# Redesigning a nanobody against an XRE-family regulator, edit by edit

Target, an XRE-family transcriptional regulator from Chitinophaga (the sequence may be one domain of it): MAEISKIDRYIIDKVRERRLELNITQVDLSLRLEKSDKYISQFESYKTGRRYSAFMINEIAKALDCSPRDFWPEKAL

Starting nanobody, with residues numbered sequentially along the chain: QVQLQESGGGLVQAGGSLRLSCAASGSISDIDMETWYRQAPGKQREWVATMLSDGATYYASSVEGRFTLSRDNAKNTVYLQMNSLKPEDTAVYYCNLADRRGNYWGQGTQVTVSS

Modelled complex:
Amino acid sequence: MAEISKIDRYIIDKVRERRLELNITQVDLSLRLEKSDKYISQFESYKTGRRYSAFMINEIAKALDCSPRDFWPEKAL
Amino acid sequence: QVQLQESGGGLVQAGGSLRLSCAASGSISDIDMETWYRQAPGKQREWVATMLSDGATYYASSVEGRFTLSRDNAKNTVYLQMNSLKPEDTAVYYCNLADRRGNYWGQGTQVTVSS
């Protein structure tokens, strides 16, 4: 069972933080991204080992009205 | 329809503790998440903490380790235990409940932390 990398976990956490700041549910964000209603929950569980692709990070930033850079740490982890 | 009532705010010295309550009543469908936000005068509303339907909890970095969410399902009440309070925690705290169809807000409870 592969452990989630520090960077993947960081990005997932930052996406979640922004989603929660906007009061957007996991289902709502999933649907905004035109995915199944469980899409976001699969990432936020960490247990799936899933990671957002660069393409999806950009799409998420558009959906959450922010810069894709907001999801990345200032320095390498 | 869902109605939310916050309580437990007040004046406390720095380093002290308060427990906020958010009691829900009315017709509740499946809850997606229950969230606390806070807003200090002249600032934008800030996310504080969220409990998801599966019980997972998440906290803003400014409060993690100091604030704890819990739920009493028999009372339909979510609690925010706030320990090691700082003057920066001074704000009106709002409870929000999101279900599949909408968002419901309480009227807020004032928390004031004196130095």

Every structure here is a computed model, and every verdict on binding comes from a predicted interface score, not from a measurement.

## 1. M33I/A56Y

The first mutant carries M33I in CDR1 and A56Y in CDR2, and it is a poorer predicted binder than the starting design. In the starting model, M33 sits against L20, N23, I24 and T25 of the target, a patch where a helix runs into a loop. A56 has no steady contact with the target. M33I exchanges a flexible side chain for a stiffer, branched one of similar greasiness, while A56Y adds a large aromatic ring. The model of the mutant settles on no reliable placement, so it cannot show what either new side chain does, and the old contacts alone do not explain the loss. The starting design remains the incumbent.

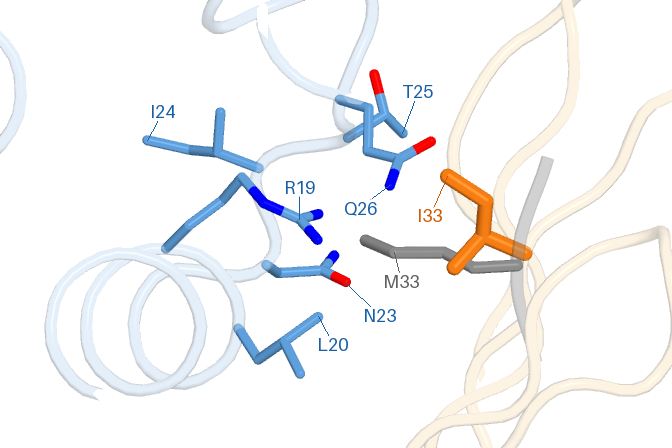
Close-up of M33I, with the variant laid onto the earlier design's pose: old side chain gray, new one orange, and target residues including L20, N23, I24 and T25 blue. Each close-up shows one of several predicted models, with close polar atoms joined by dashes; only those that persist from model to model count as bonds in the text.

## 2. D32Y/Y58D/N96S

This mutant combines D32Y in CDR1, Y58D in CDR2 and N96S in CDR3. The predicted effect is negative. In the incumbent, D32 lies against the target's T25, Y58 lies against R16, and N96 only grazes N23. All three positions therefore face the target, though N96 contributes little. An aspartate at 58 could in principle attract the positive R16, so simple charge matching does not account for the result. The complex is not modelled with confidence, and the three edits cannot be told apart. The incumbent is unchanged.

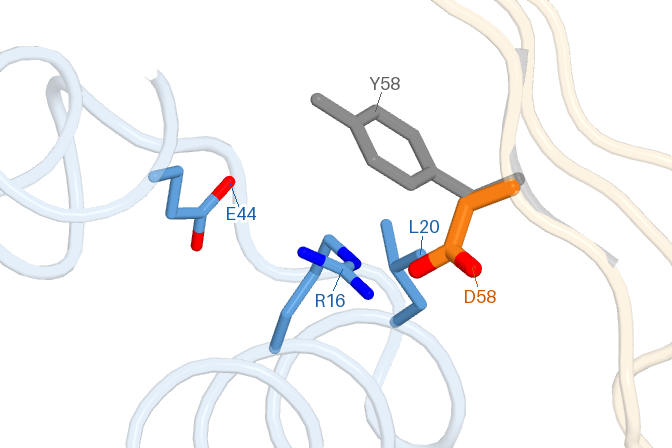
Close-up of Y58D, with the variant laid onto the earlier design's pose, near target residues R16, L20 and E44.

## 3. L52F/Y58V

Two CDR2 edits come together here, L52F and Y58V, and predicted binding is weaker. L52 makes only a marginal contact with the target's Q26, whereas Y58 rests on R16. Phenylalanine makes position 52 bulkier and aromatic but leaves it uncharged; valine makes position 58 much smaller. A likely cost is the tyrosine's contact with R16, which neither new side chain is an obvious replacement for. That stays an inference, because the mutant has no trustworthy pose. The starting design is still the incumbent.

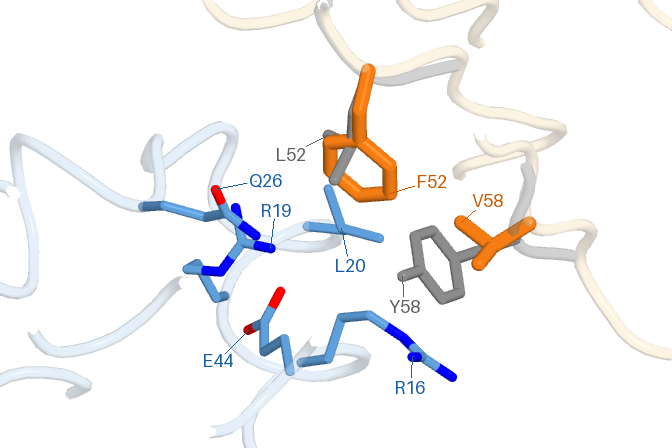
Close-up of Y58V and L52F, near target residues R16, R19, L20, Q26 and E44.

## 4. M33L/T50V

M33L in CDR1 is paired with T50V in CDR2, and the mutant is inferior to the incumbent by the computed score. M33 covers L20, N23, I24 and T25 of the target, and T50 touches L20 as well. Leucine keeps position 33 hydrophobic with a different shape, and valine removes the hydroxyl from position 50 while keeping its size about the same. Both changes are modest, yet the model no longer commits to one arrangement. Which edit matters more cannot be read from this pair, and neither is carried forward.

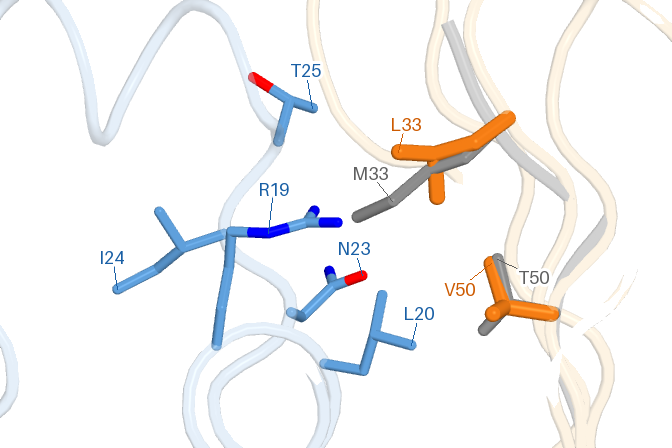
Close-up of M33L and T50V, with the variant laid onto the earlier design's pose, near target residues L20, N23, I24 and T25.

## 5. L52D/A56Y/Y58V

This mutant rebuilds CDR2 with L52D, A56Y and Y58V, and it is a better predicted binder than the incumbent. D52 now forms salt bridges with the target's R16 and R19 and touches L20, though it also sits near the like-charged E44. Y56 covers R16 and L20, and V58 moves onto E17 and L20. Around them, T35 gains a hydrogen bond to N23, T50 gains one to the backbone of L20, and D54 pairs with R16. In exchange, the framework residue Y37 gives up its contacts with L20 and N23.

The likely reason is charge: an acidic side chain at 52 suits two nearby arginines, where leucine offered them nothing. The three edits arrive together, so the gain belongs to the set. All three are carried forward, and this mutant becomes the incumbent.

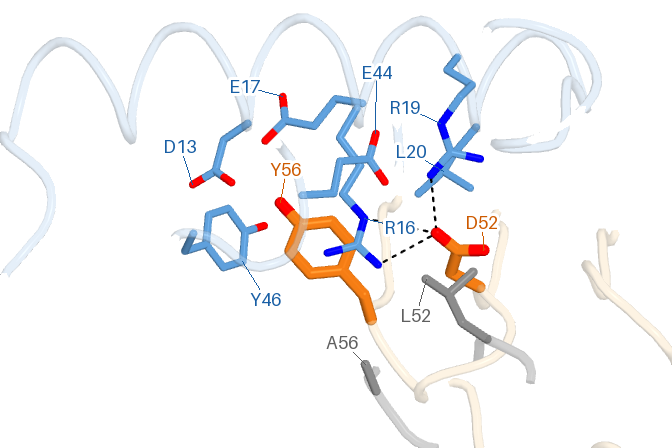
Close-up of L52D and A56Y, near target residues R16, E17, R19, L20 and E44.

## 6. M33I/D99H

M33I returns, now on the rebuilt CDR2 and alongside D99H in CDR3. The predicted effect is positive, and large. I33 keeps the same four target neighbors that M33 had: L20, N23, I24 and T25. H99 makes a slight contact with T25, where D99 had no steady partner. Next door in CDR3, the unedited R100 gains contact with the target's V27 and a salt bridge with D37.

That new pairing of opposite charges is a plausible source of the gain, but the two edits are not separated, so neither can claim it. Both are kept, and the incumbent now has I33 and H99.

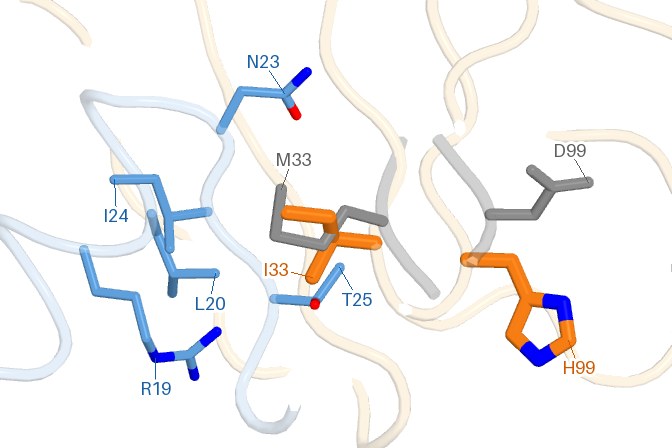
Close-up of M33I and D99H, near target residues L20, N23, I24 and T25.

## 7. T35K/H99T

T35K in CDR1 and H99T in CDR3 give a mutant that is far inferior to the incumbent by the score. On paper, K35 looks productive: it keeps the hydrogen bond to the target's N23, adds others to the backbone of L20 and E21, and packs against N23. T99 loses the slight touch on T25. The damage shows elsewhere, as W47 leaves E21, T50 loses its hydrogen bond to the backbone of L20, and V58 leaves E17. Perhaps the longer, charged lysine crowds its neighbors, so that its own new contacts do not repay what they lose. The incumbent stays.

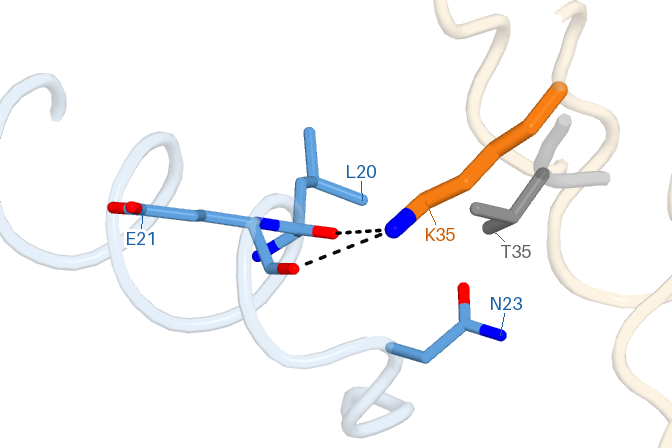
Close-up of T35K, near target residues L20, E21 and N23.

## 8. Y56R/R101M

With Y56R in CDR2 and R101M in CDR3, predicted binding is weaker than the incumbent's. Y56 covers R16 and L20 of the target; R56 still touches R16, but now sets positive charge beside positive charge, and the contact with L20 is gone. D52 also loses its salt bridge with R19 and its packing against R16. In CDR3, M101 keeps the contacts with D28 and L31, but it is neutral and cannot keep the arginine's salt bridge with D28. Both edits thus disturb the charge pattern, and their shares are unknown. Neither is carried forward.

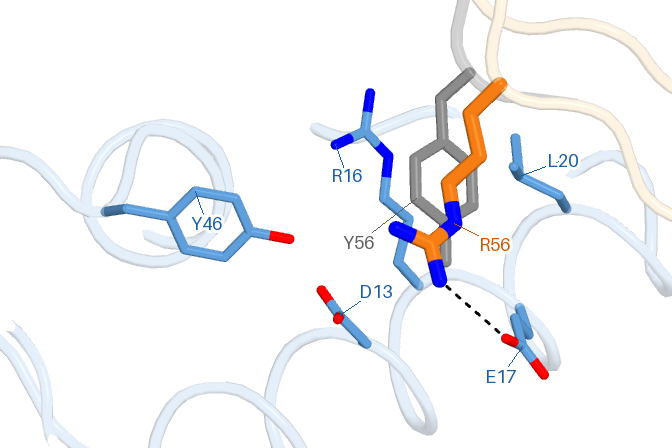
Close-up of Y56R, near target residues D13, R16, E17, L20 and Y46.

## 9. I33L/D54N

I33L in CDR1 and D54N in CDR2 make a much poorer predicted binder. L33 touches the same target residues as I33, namely L20, N23, I24 and T25, so the contact list shows no loss there. D54 is different: it holds a salt bridge with R16, and N54 barely reaches that arginine. D52 also drops its salt bridge with R19. Asparagine is close to aspartate in size but has no charge, which probably explains the lost pairing with R16. A hidden cost from leucine's shape cannot be excluded. The incumbent stands.

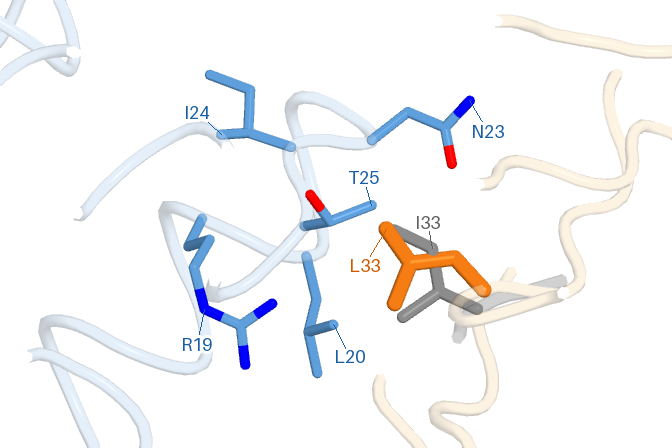
Close-up of I33L, near target residues R19, L20, N23, I24 and T25.

## 10. I33L/T35I/Y56H

I33L reappears with T35I, also in CDR1, and Y56H in CDR2. The predicted effect is strongly negative. The incumbent uses I33 against the L20 to T25 patch, T35 for a hydrogen bond to the target's N23, and Y56 against R16 and L20. Isoleucine has no side-chain group to make that hydrogen bond, which is a likely part of the loss. With no dependable pose for the mutant, the three contributions stay tangled, and the incumbent is unchanged.

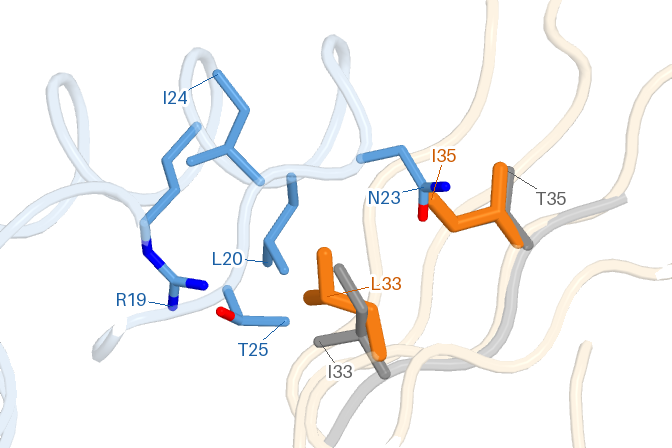
Close-up of I33L and T35I, with the variant laid onto the earlier design's pose, near target residues L20, N23, I24 and T25.

## 11. D32G/R100D

D32G in CDR1 and R100D in CDR3 yield a mutant with much weaker predicted binding. G32 has no side chain and loses the contact D32 made with the target's T25. R100 pairs with D37, touches V27 and bonds to T25 through its own backbone. D100 still reaches T25 and V27, but the salt bridge disappears and the whole pose shifts. Aspartate reverses the charge facing the acidic D37, so the lost attraction is a reasonable inference. D32G may add to the harm. Neither edit is kept.

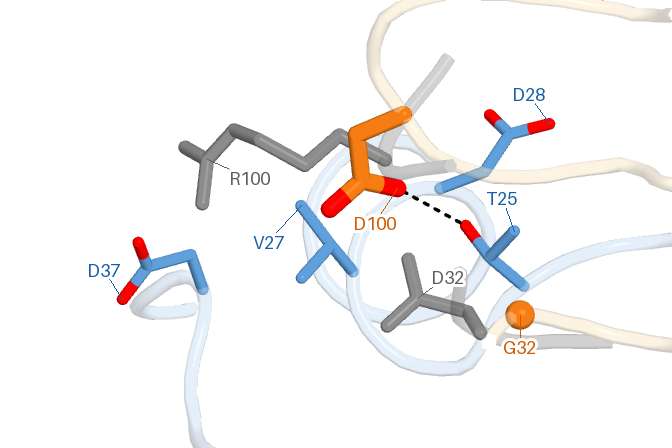
Close-up of R100D and D32G, near target residues T25, V27, D28 and D37.

## 12. D30S/N103S

D30S in CDR1 joins N103S in CDR3, and the mutant is superior to the incumbent by the score. The contacts do not explain why. Position 30 has no steady contact with the target before or after the edit. N103 makes a hydrogen bond to the target's N23, and S103, with its shorter side chain, loses it. At most, this suggests that the N103 bond is dispensable in this setting. Both serines are carried forward in the new incumbent.

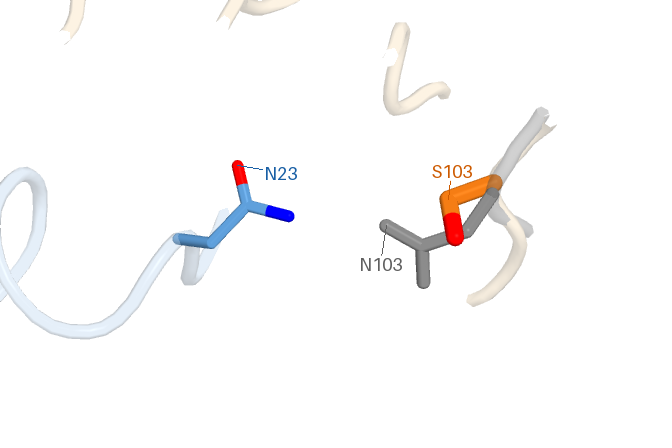
Close-up of N103S, near target residue N23.

## 13. D52R/V58L

Here CDR2 receives D52R and V58L, and the result is a far poorer predicted binder. D52 is the incumbent's acidic partner for R16 and R19. R52 turns instead to D13, with which it forms a salt bridge, and to E44 and Y46, while lying uncomfortably near R16. L58 ends up on K6 and R9 rather than on E17 and L20, because the binder adopts a different pose. Reversing the charge beside two arginines is the likely reason the original arrangement is abandoned, though V58L may contribute. The incumbent keeps D52 and V58.

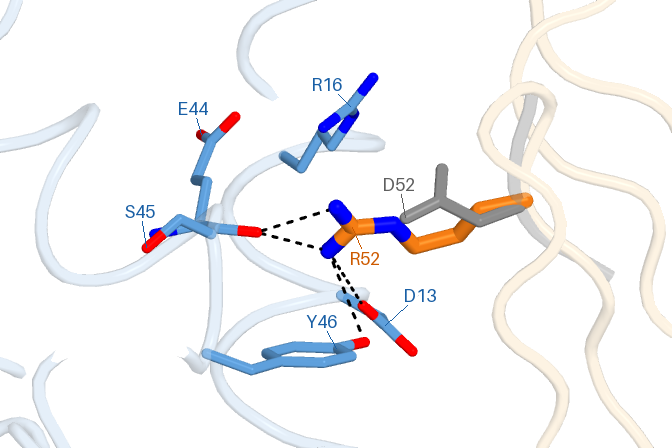
Close-up of D52R, with the old binder laid onto the new pose, near target residues D13, R16, E44, S45 and Y46.

## 14. D32S/T50I

The edits are D32S in CDR1 and T50I in CDR2, and predicted binding is much weaker. D32 rests on the target's T25. T50 touches L20 and uses its side chain to hydrogen-bond to that residue's backbone. Isoleucine is greasy enough to sit near L20, but it cannot make the hydrogen bond, which may be what costs the mutant most. The model gives no firm pose, so the share due to D32S is unknown. Both edits are dropped.

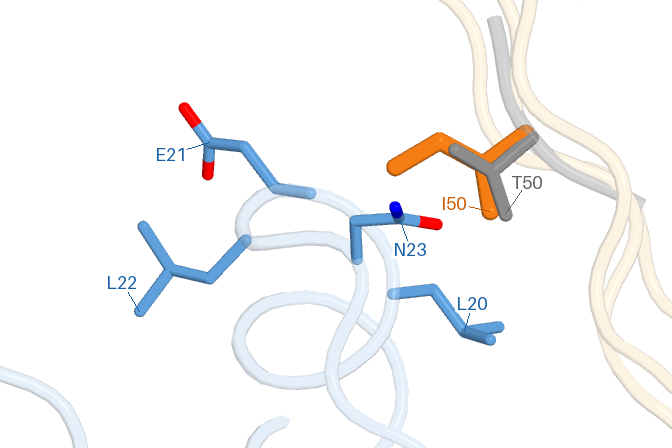
Close-up of T50I, with the variant laid onto the earlier design's pose, near target residues L20, E21, L22 and N23.

## 15. I33M/Y56R/V58Y

This mutant brings back two starting residues, through I33M and V58Y, and adds Y56R. It is far inferior to the incumbent by the score. M33 no longer touches the target's I24. R56 leaves R16, L20 and E17 for S45, and Y58 takes up the old place on R16. The pose shifts: Y37 recovers its early contacts with L20 and N23, while T35 and T50 lose their hydrogen bonds and D52 its packing on R16. Placing another positive charge near R16 probably helps to push the loop away, but the three edits cannot be separated. The incumbent is retained.

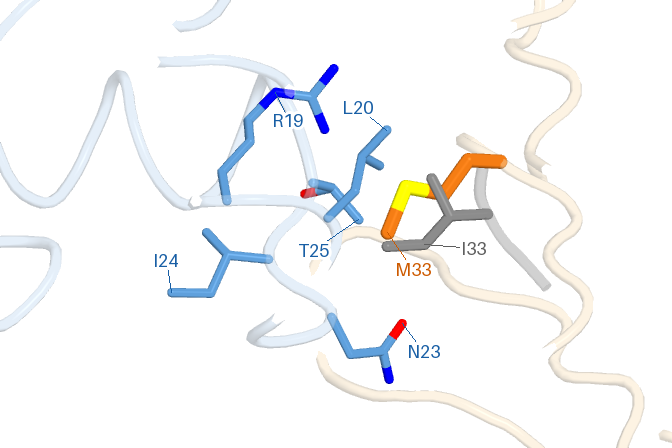
Close-up of I33M, near target residues R19, L20, N23, I24 and T25.

## 16. Y56E/R101I

Y56E in CDR2 and R101I in CDR3 have a strongly negative predicted effect. Y56 covers R16 and L20 and hydrogen-bonds to the target's E17; E56 keeps only the contact with R16. R101 packs against D28 and L31 and forms a salt bridge with D28, whereas I101 keeps only some packing against D28. An uncharged isoleucine cannot pair with an acidic residue, a plausible part of the loss. The incumbent is untouched.

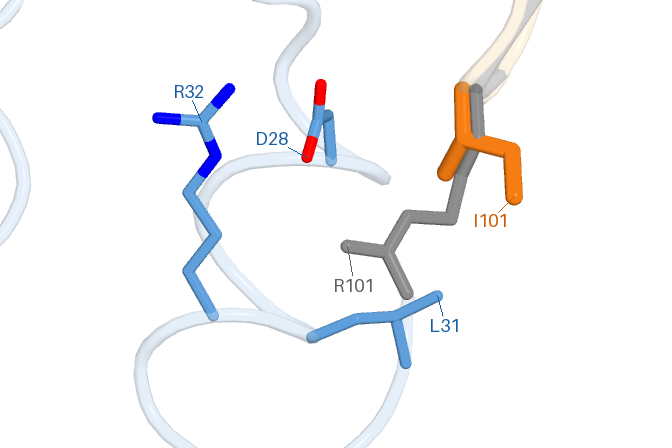
Close-up of R101I, near target residues D28, L31 and R32.

## 17. T35L/D52E

T35L in CDR1 is combined with D52E in CDR2, and the mutant is a much poorer predicted binder. Glutamate keeps the negative charge that D52 presents to R16 and R19, but on a longer side chain. Leucine, for its part, cannot replace the hydrogen bond from T35 to the target's N23. That second loss is the simpler explanation, though the pose is too uncertain to show whether the extra length at 52 also hurts. Neither edit advances.

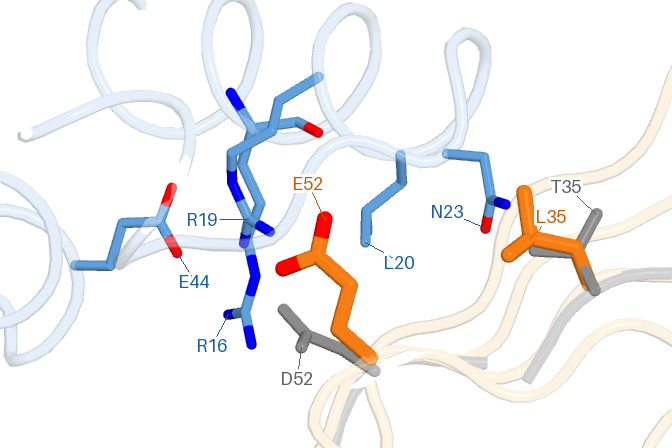
Close-up of D52E and T35L, with the variant laid onto the earlier design's pose, near target residues R16, R19, L20, N23 and E44.

## 18. Y56T/A98I/R101Y

Y56T in CDR2 accompanies A98I and R101Y in CDR3, and predicted binding is much weaker. T56 still meets R16 but is too small to keep the tyrosine's other contacts, with L20 and E17. I98 packs more fully against the target's T25 than A98 did. Y101, however, has no steady partner, so the salt bridge with D28 is lost, and neighboring R100 lets go of T25 and V27. The one improved contact evidently does not offset these losses. The incumbent remains in place.

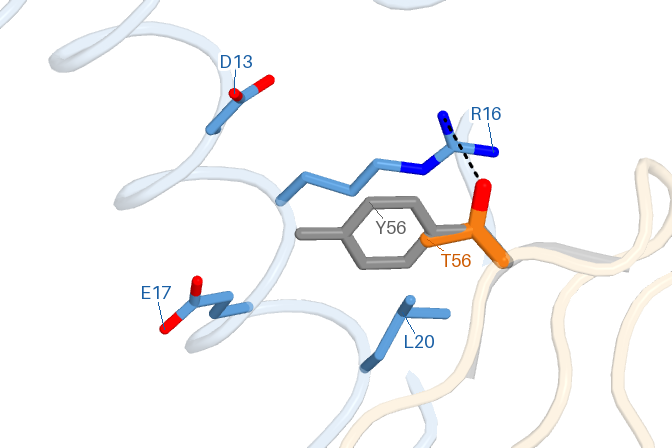
Close-up of Y56T, near target residues D13, R16, E17 and L20.

## 19. I33V/V58P

I33V in CDR1 and V58P in CDR2 produce a mutant far inferior to the incumbent by the score. V33 keeps N23 and T25 but no longer reaches the target's L20 and I24, which fits its being one carbon smaller than isoleucine. P58 holds on to L20 and loses E17. D52 also gives up its packing on R16, and Y56 its hydrogen bond to E17. New contacts from Y37 to the backbone of E21 and from N96 to N23 do not compensate. Neither edit is kept.

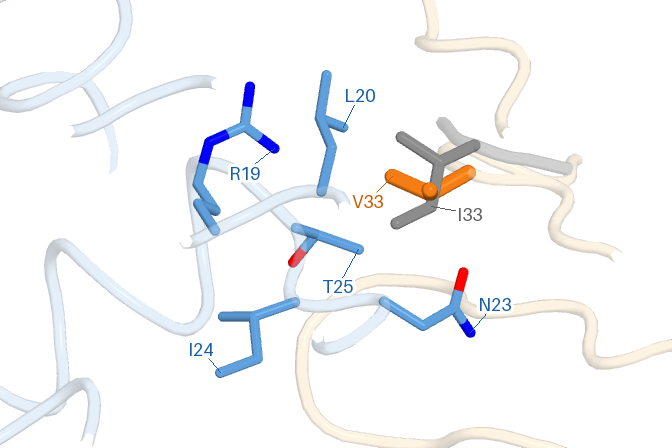
Close-up of I33V, near target residues R19, L20, N23, I24 and T25.

## What this target wants from a binder

The best design overall is the D30S/N103S mutant, which also carries L52D, A56Y, Y58V, M33I and D99H. It is predicted to bind far better than the starting nanobody.

Final nanobody: QVQLQESGGGLVQAGGSLRLSCAASGSISSIDIETWYRQAPGKQREWVATMDSDGYTVYASSVEGRFTLSRDNAKNTVYLQMNSLKPEDTAVYYCNLAHRRGSYWGQGTQVTVSS

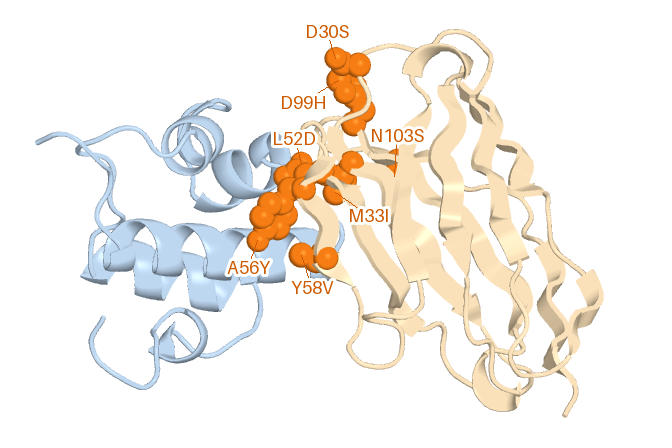
The whole final complex, with the target pale blue, the binder pale orange, and the side chains that differ from the start shown as orange spheres.

The predictions favor a binder that matches the target's charges around a small hydrophobic center. In CDR2, position 52 wants a short acidic side chain facing R16 and R19; phenylalanine, arginine and even glutamate all appear in poorer mutants. D54 adds a second acid for R16, and its one neutral replacement fares badly. Position 56 favors tyrosine, which combines a broad ring over R16 and L20 with a hydrogen bond to E17. Arginine, histidine, glutamate and threonine all come with losses there. Valine suits position 58 once D52 and Y56 are present, but not in the earlier pairing with L52F.

In CDR1, isoleucine at 33 fits the L20 to T25 patch in the final setting, though M33I did poorly when first paired with A56Y. Threonines at 35 and 50 are best left alone, since each supplies a hydrogen bond and every replacement tried accompanies a loss. D32, beside T25, also looks worth keeping. In CDR3, the positive charges of R100 and R101 answer D37 and D28, and no substitute tried at either position does well.

What to avoid, then, is positive charge next to R16, loss of charge opposite D28 or D37, and greasy replacements for the two threonines. Nearly all these edits were tested in company, so each preference is a working hypothesis. The benefit of the serines at 30 and 103 remains unexplained by contacts. T35K adds a further caution: a side chain can gain contacts of its own while the interface around it gets worse.